# Reshaping a nanobody interface against Prp

The starting design was a 126-residue nanobody modelled against the ribosomal processing cysteine protease Prp of Mycoplasma genitalium. All structures and effects described here came from computer predictions, and none was measured.

Target sequence: MIKINISQNFLVAKGHALFAEKGKDIVCAAISGIIFGGVAWFEPDKIEFTENKLVPSIALKLIDPTPNVAVAFSVITVQLKAIANSYPNHIVINEESYE

Starting nanobody: EVQLVESGGGLVQAGGSLRLFCAASGFTFSDYSIAWLRQAPGKRREWVADIFTSGYARYADSVKDRFTISRDNAKNTVSLQMNSLKPEDTAIYFCARALKPSGPFAVYSLSEYDYWGQGTQVTVSS

Here is the predicted structure of the unmutated complex.
Amino acid sequence: MIKINISQNFLVAKGHALFAEKGKDIVCAAISGIIFGGVAWFEPDKIEFTENKLVPSIALKLIDPTPNVAVAFSVITVQLKAIANSYPNHIVINEESYE
Amino acid sequence: EVQLVESGGGLVQAGGSLRLFCAASGFTFSDYSIAWLRQAPGKRREWVADIFTSGYARYADSVKDRFTISRDNAKNTVSLQMNSLKPEDTAIYFCARALKPSGPFAVYSLSEYDYWGQGTQVTVSS
Repeated sequence: MIKINISQNFLVAKGHALFAEKGKDIVCAAISGIIFGGVAWFEPDKIEFTENKLVPSIALKLIDPTPNVAVAFSVITVQLKAIANSYPNHIVINEESYE
Repeated sequence: EVQLVESGGGLVQAGGSLRLFCAASGFTFSDYSIAWLRQAPGKRREWVADIFTSGYARYADSVKDRFTISRDNAKNTVSLQMNSLKPEDTAIYFCARALKPSGPFAVYSLSEYDYWGQGTQVTVSS
């Protein structure tokens, strides 16, 4: 089970599948590809990104995002939601208002 | 001991050019991505460019097409060619080493640089 918490400028994903190897889990590969591939688009000083392989977890925080950064973030979250809709037994997404 | 030493800074007129160098020692240089960052007074540190072990380079939008990063693994150096300099390029420029050895997504955020040089001042006058 992968748990993803999303707000306007913040994303936390938790679950062993975030660091899966060998492609044994197609859902894990999809989520990891969306997150790690998508995060590589941002300039490093425009985000905070933390990996913890022991939990395991990742956290992404946008720093004073411009409109273009906010759009890129929304593309990541839309893709995650699409995967979660297809695999409801594997992924739970919780969305929070930014207030 | 890991060391990064920047050089080549100075005073230059707007529209001019400057070349910075970063000399590295104390680690297997060819295994690590290296970055240039800069900090102007009163501002947060800004990522400028980095270069992967493969030679693939990334640039901040603010310097794209004006700056070129390159590396020489034989000499353990990284350089930053800065052309068409603007007053807003005025800053202390630092080189930094990625925390992790090579990988396709080696550095995502500034917290993933573990060693920094002391910096070299670049001043662009109008």

Numbering runs sequentially along each chain rather than by an antibody scheme, and residues belong to the nanobody unless marked as the target's.

The nanobody laid its CDR3 loop across a helical stretch of Prp and a neighbouring strand. F105 rested on target G37 and A40. Y108 nestled against target F36, V39, A40 and F49 and hydrogen-bonded to the backbone of target F36. S109 lay along target I47, E48 and F49, bonding to the backbone of the last. L110 covered target P44 and D45 and shared a main-chain hydrogen bond with that proline, while E112 sat near the similarly charged target E51.

Outside CDR3, framework W47 leaned on target E43, P44 and D45, with a backbone hydrogen bond to the aspartate. Framework D61 made a backbone hydrogen bond to target E43 despite their like charges, and R58 in CDR2 bonded to the backbone of target A40.

Each mutant was built on, and compared with, the best design up to that point, called the working design.

## The CDR3 loop and its surroundings

Our calculations indicated that A57T, K100L and F105G together strongly disfavored complex formation with the target. A57 in CDR2 and K100 in CDR3 had no consistent partners, whereas the glycine swap removed the ring resting on target G37 and A40. The mutant could not be placed reliably on Prp, and the loss could not be assigned to any one swap.

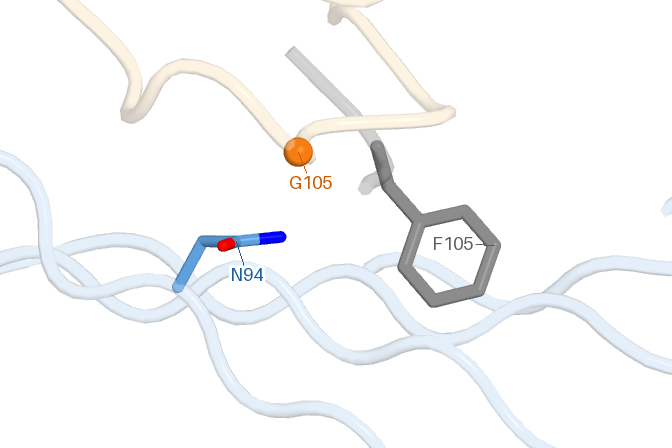
F105G near target N94, with the earlier binder overlaid on the new pose, the old side chain in gray, the new residue in orange and the target in blue. These views use one predicted model apiece and draw its polar contacts as dashes; the text follows the consensus of the predictions, so the two can differ.

Honestly, the G103S and P104F mutant looked like an improvement in the prediction. Neither CDR3 position had engaged the target before. Afterward S103 remained free, F104 grazed target K22, and E112 no longer sat close to target E51. Replacing a glycine and a proline changes which shapes a backbone can adopt, so the pair may have reshaped the loop and eased that repulsion. This became the working design.

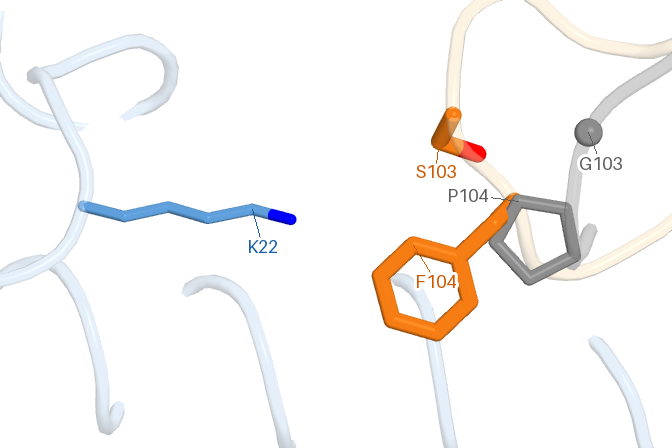
P104F and G103S, shown with target K22.

The computed call for L99D, P101R and A106G was that binding stayed about flat. CDR3 positions 99 and 101 found no steady partner before or after gaining a charge. Glycine gave up the light touch of A106 on target A40, while V107 settled against target P44. These small changes may have offset each other, and the swaps were not kept.

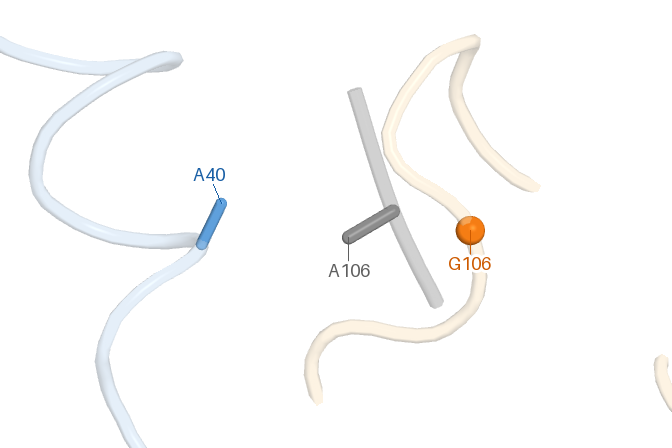
A106G, shown with target A40.

## CDR3 along the target's strand and helix

In the S109I variant, predicted recognition of the target was far poorer. Serine had lain against target E48 and hydrogen-bonded to the backbone of target F49, but with isoleucine no dependable binding arrangement emerged. Isoleucine has no hydroxyl and adds branched bulk, which suggests that this spot beside the strand suits a small, polar side chain.

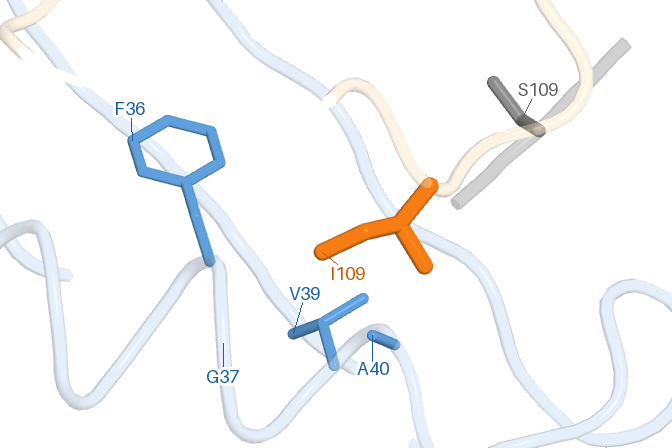
S109I with target F36, G37, V39 and A40, the earlier binder overlaid on the new pose.

With I34M, S103D and F105G applied, binding was predicted to be reduced. Position 34 in CDR1 and position 103 stayed out of contact, and glycine removed the light contacts of F105 with target F36, G37 and A40. The mutant also lost the working design's salt bridge from framework R44 to target D64, the packing of S109 against target E48, and the main-chain bond from L110 to target P44. Framework E46 came near target D45, another acid. Such scattered changes suggest that the whole nanobody shifted.

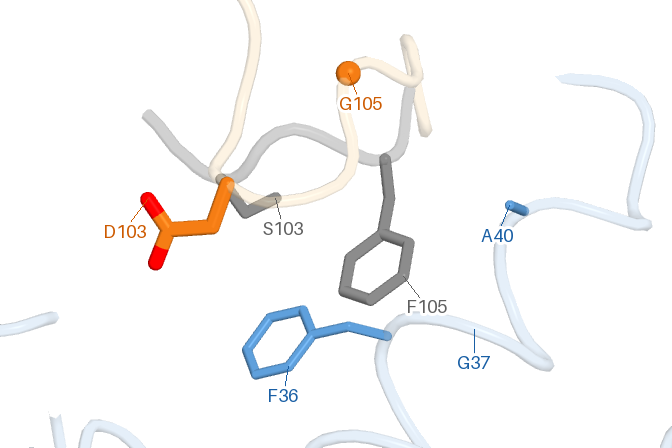
S103D and F105G, shown with target F36, G37 and A40.

Our calculations indicated that S109V, L110N and S111V heavily disfavored complex formation. Valine removed the hydroxyl suited to bonding with the backbone of target F49, and asparagine put a polar amide where leucine had covered target P44 and D45. S111 had only brushed target F49. The resulting placement was too uncertain to interpret, though either of the first two swaps could plausibly have been costly.

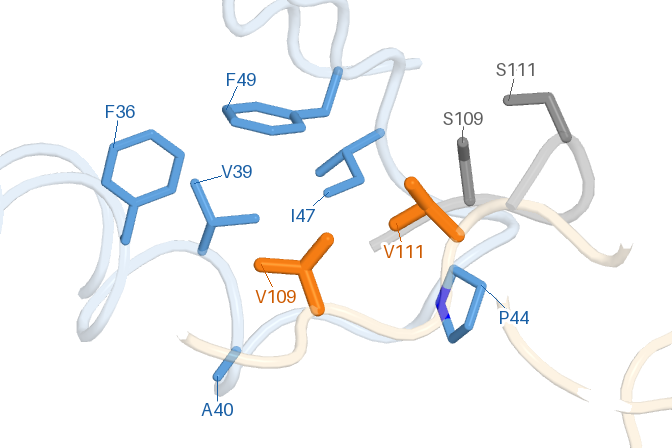
S109V and S111V with target F36, V39, A40, P44, I47 and F49, the earlier binder overlaid on the new pose.

## The middle of CDR3

The S102T and A106F mutant looked like a step backward in the model. S102 had hydrogen-bonded to target K53, whereas threonine leaned on target E51. F106 pressed more fully against target A40 than alanine had, and F104 reached target G37. However, S109 lost both its packing and its hydrogen bond to the strand, and R44 lost its salt bridge to target D64. The added packing apparently did not repay those losses.

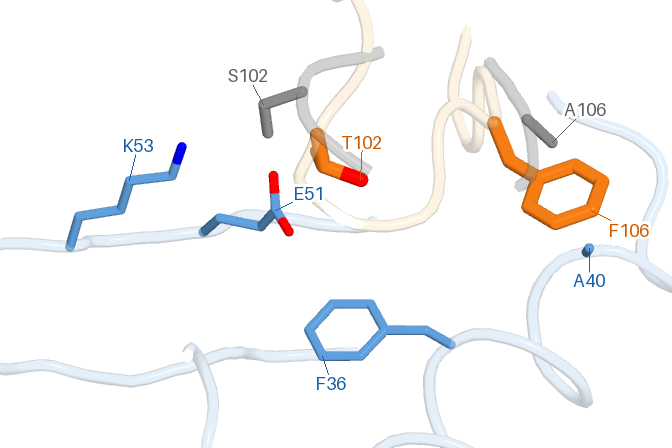
S102T and A106F, shown with target F36, A40, E51 and K53.

For F104L and A106F, the call was that predicted binding held roughly level. Leucine dropped the faint contact of F104 with target K22, while F106 again rested on target A40. K100 gained a salt bridge to target E51 but also approached the positive target K53. Gains and losses seemed to balance, and the working design was unchanged.

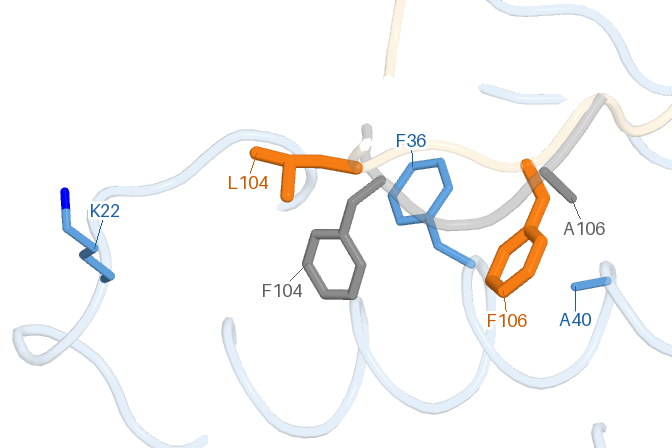
F104L and A106F, shown with target K22, F36 and A40.

## Around target F36, A40 and P44

In the Y59R, Y108F and L110Y variant, modelled recognition was much poorer. Y59 in CDR2 had only skimmed target E43. Phenylalanine at 108 kept the ring but lacked the hydroxyl that could bond to the backbone of target F36, and tyrosine at 110 brought a larger, stiffer group to the position facing target P44 and D45. Either change might have spoiled the fit, but there was no trustworthy complex to show which.

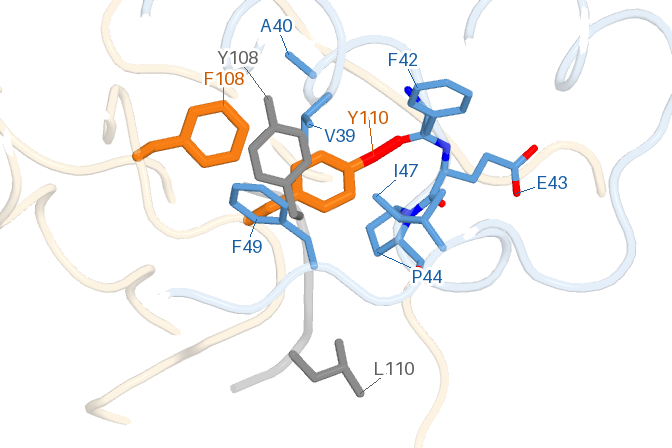
L110Y and Y108F with target V39, A40, F42, E43, P44, I47 and F49, the earlier binder overlaid on the new pose.

With Y108P applied, expected binding was sharply reduced. Tyrosine had combined a hydrogen bond with packing against target F36, V39, A40 and F49, and without it the nanobody found no convincing seat. Proline cannot span that hydrophobic patch and also constrains the backbone, so lost contact and altered loop shape may both have contributed.

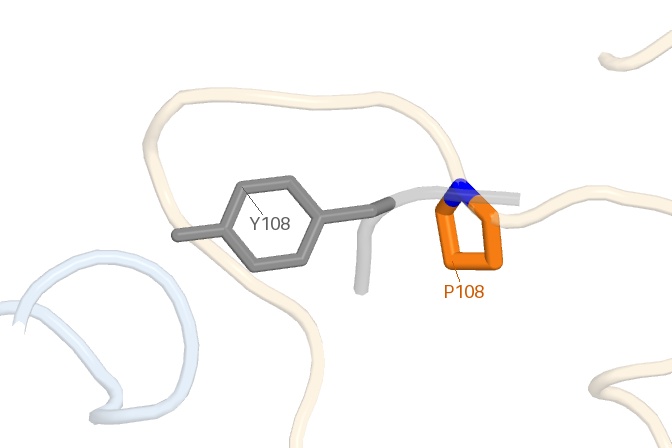
Y108P, with the earlier binder overlaid on the new pose and no target residue near enough to draw.

Our calculations indicated that F105D strongly disfavored complex formation. The phenylalanine had made only glancing contact with target F36, G37 and A40, yet the aspartate mutant could not be positioned with any certainty. A likely reason is that a carboxylate is costly to strip of water beside a nonpolar surface that offers no countercharge.

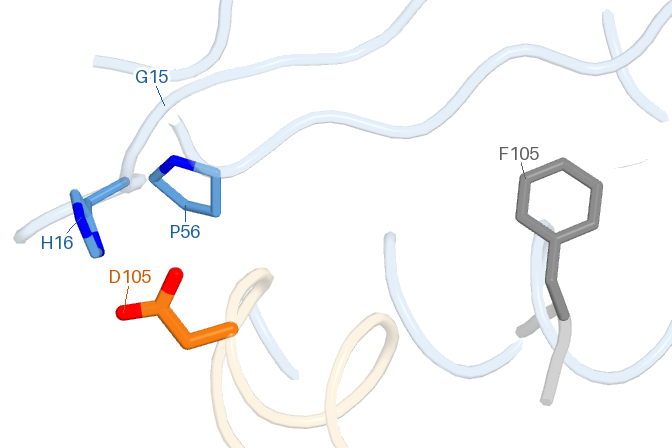
F105D with target G15, H16 and P56, the earlier binder overlaid on the new pose.

Honestly, the F105L, S109Y and L110Y mutant looked like a large step backward in the prediction. Leucine kept position 105 hydrophobic, but bulky rings replaced both the serine beside target F49 and the leucine over target P44 and D45. No well-defined complex resulted. Crowding is a reasonable guess, although the swaps were not separated.

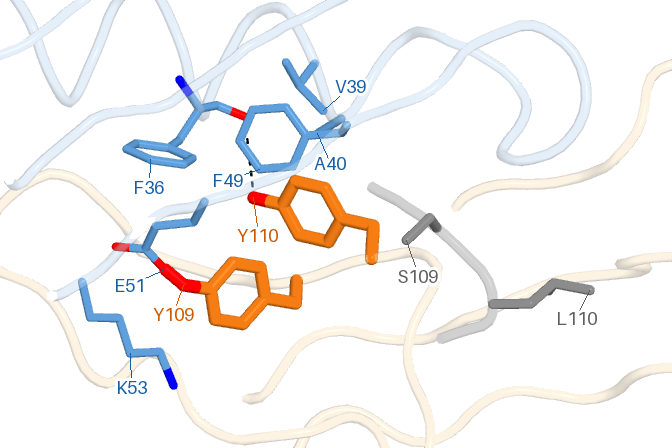
S109Y and L110Y with target F36, V39, A40, F49, E51 and K53, the earlier binder overlaid on the new pose.

## CDR2 and the rim of the interface

The computed call for F52Y, L99E and K100L was that binding went up. Position 52 in CDR2 and positions 99 and 100 in CDR3 had no lasting target contact in either form. The differences lay elsewhere: F104 now rested against target F49 and E51, while L110 lost its main-chain bond to target P44. The swaps may have acted indirectly through loop shape, and none could be credited alone. All three entered the working design.

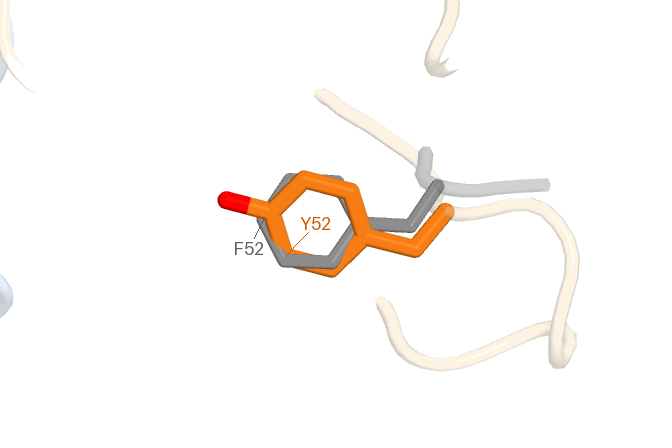
F52Y, with no target residue near enough to draw.

In the S102T, A106F and E112D variant, predicted recognition was slightly poorer. T102 made a hydrogen bond to target K53 that serine lacked in this background, F106 lay on target A40 as alanine had, and position 112 stayed unengaged. L110 regained its bond to target P44, but R58 lost its bond to target A40, and F104 left target F49 and E51. The exchange apparently came at a small net cost.

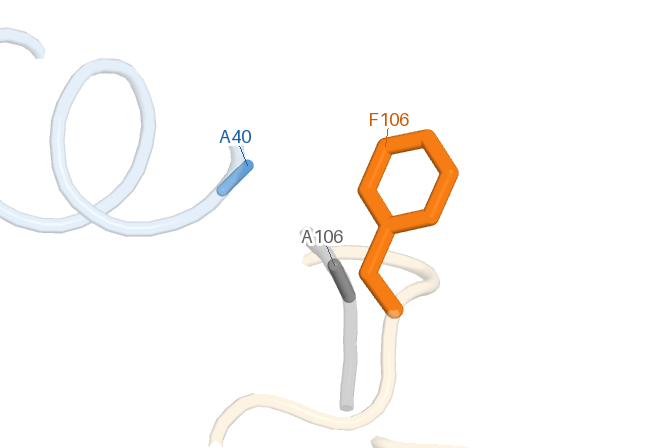
A106F, shown with target A40.

## The loop facing target G37 and A40

With F105G applied, binding was predicted to be slightly enhanced. The ring had been lying against target F36 and G37, and glycine made no steady contact in its place. A106 eased away from target A40, and F104 moved from target F49 and E51 to target S32 and F36. Lost contacts do not explain a gain, though removing one ring may have made room for its neighbour on the helix.

The swap joined the working design. It had earlier appeared in two mutants that fared worse, so either the accompanying swaps or the different background probably mattered there.

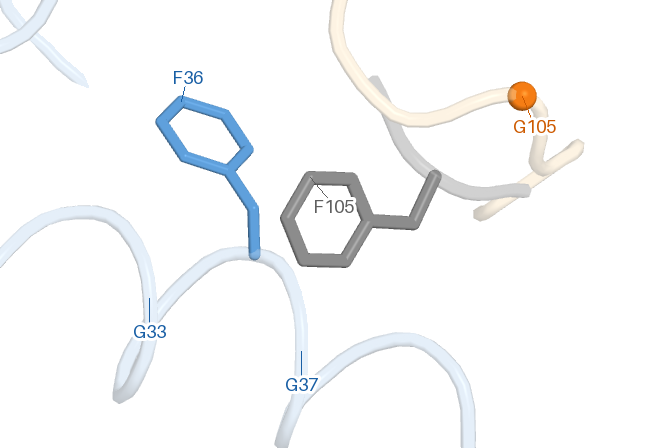
F105G, shown with target G33, F36 and G37.

Our calculations indicated that A106F alone was about neutral toward complex formation. Phenylalanine turned a light touch on target A40 into fuller packing, S102 bonded to target K53, and F104 met target K22. The extra contacts brought no clear benefit, so alanine was retained. This hints that the earlier setbacks involving A106F owed something to its companions, which included S102T both times.

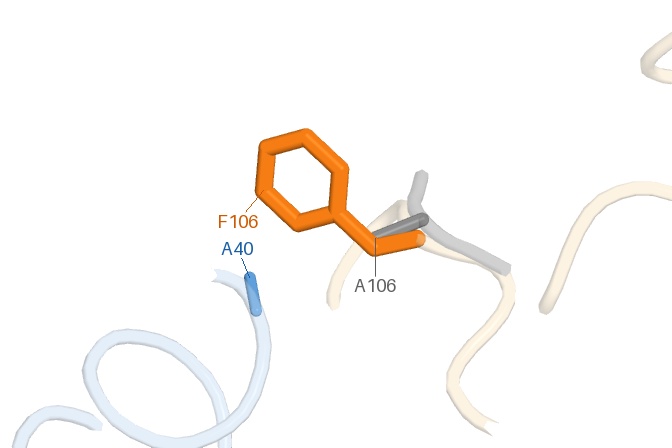
A106F beside target A40.

## The contacts at target P44 and F49

The F104K, S109I and L110W mutant looked like a major step backward in the model. Lysine put a charge where F104 had lain against target S32 and F36. Isoleucine replaced the serine bonded to target F49, and tryptophan greatly enlarged the residue over target P44 and D45. The nanobody's position became unreliable, as it had with S109I alone, so the cost of the other swaps remained unknown.

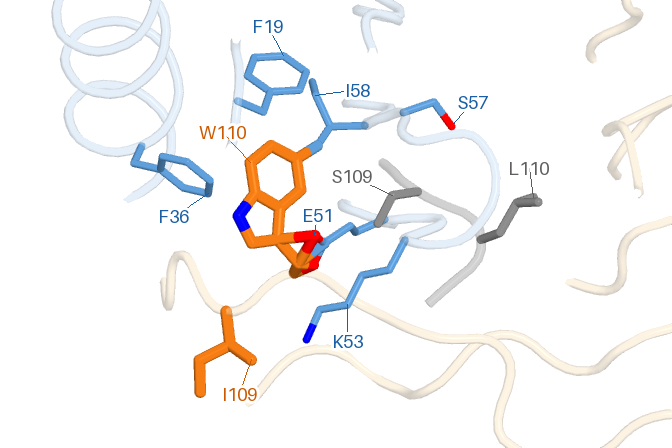
L110W and S109I with target F19, F36, E51, K53, S57 and I58, the earlier binder overlaid on the new pose.

For S103K, S109I and L110K, the call was that predicted binding went far down. S103 had no target partner to lose, but S109 had bonded to target F49 and L110 had covered target P44 and D45. Lysine at 110 could in principle pair with that aspartate, yet no credible complex appeared. S109I may again have been enough to explain the result.

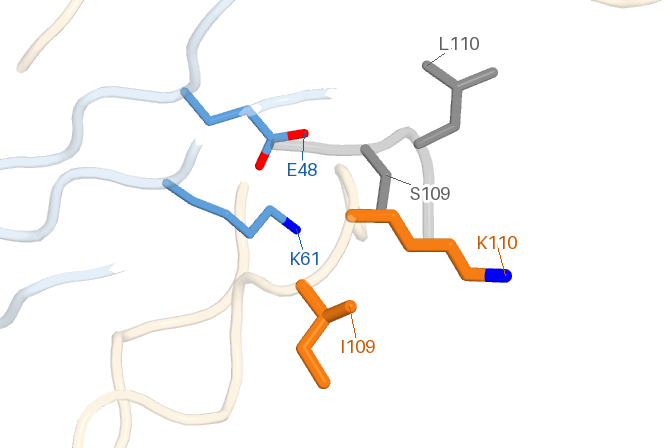
S109I and L110K with target E48 and K61, the earlier binder overlaid on the new pose.

## The interface as a whole

The best design carried F52Y, L99E, K100L, G103S, P104F and F105G. It was predicted to be far better than the starting nanobody, with moderate confidence in its modelled interface.

Final nanobody: EVQLVESGGGLVQAGGSLRLFCAASGFTFSDYSIAWLRQAPGKRREWVADIYTSGYARYADSVKDRFTISRDNAKNTVSLQMNSLKPEDTAIYFCARAELPSSFGAVYSLSEYDYWGQGTQVTVSS

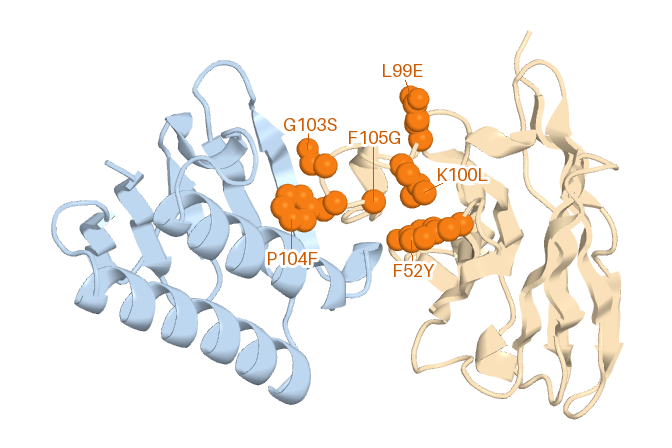
The whole final complex, with the target in pale blue, the binder in pale orange and the side chains that differ from the start as orange spheres.

Against this face of Prp, the predictions favored keeping a short CDR3 core. Position 108 suited a tyrosine, able to cover target F36, V39, A40 and F49 while bonding to the backbone. Position 109 suited a small hydrogen-bonding serine beside target F49. Leucine at 110 supplied moderate hydrophobic bulk over target P44 and D45, although it was only ever replaced alongside residue 108 or 109. The framework completed the site, with W47 against target E43 to D45, D61 bonded to target E43, and R44 paired with target D64. None of those framework residues was varied.

The predicted gains came from outside that core, in designs with an aromatic residue at 104, swaps at positions that did not themselves touch the target, and, in the final background, glycine at 105. A larger side chain at 106 offered no advantage. The predictions argued against aspartate at 105, proline at 108, and branched or bulky side chains at 109.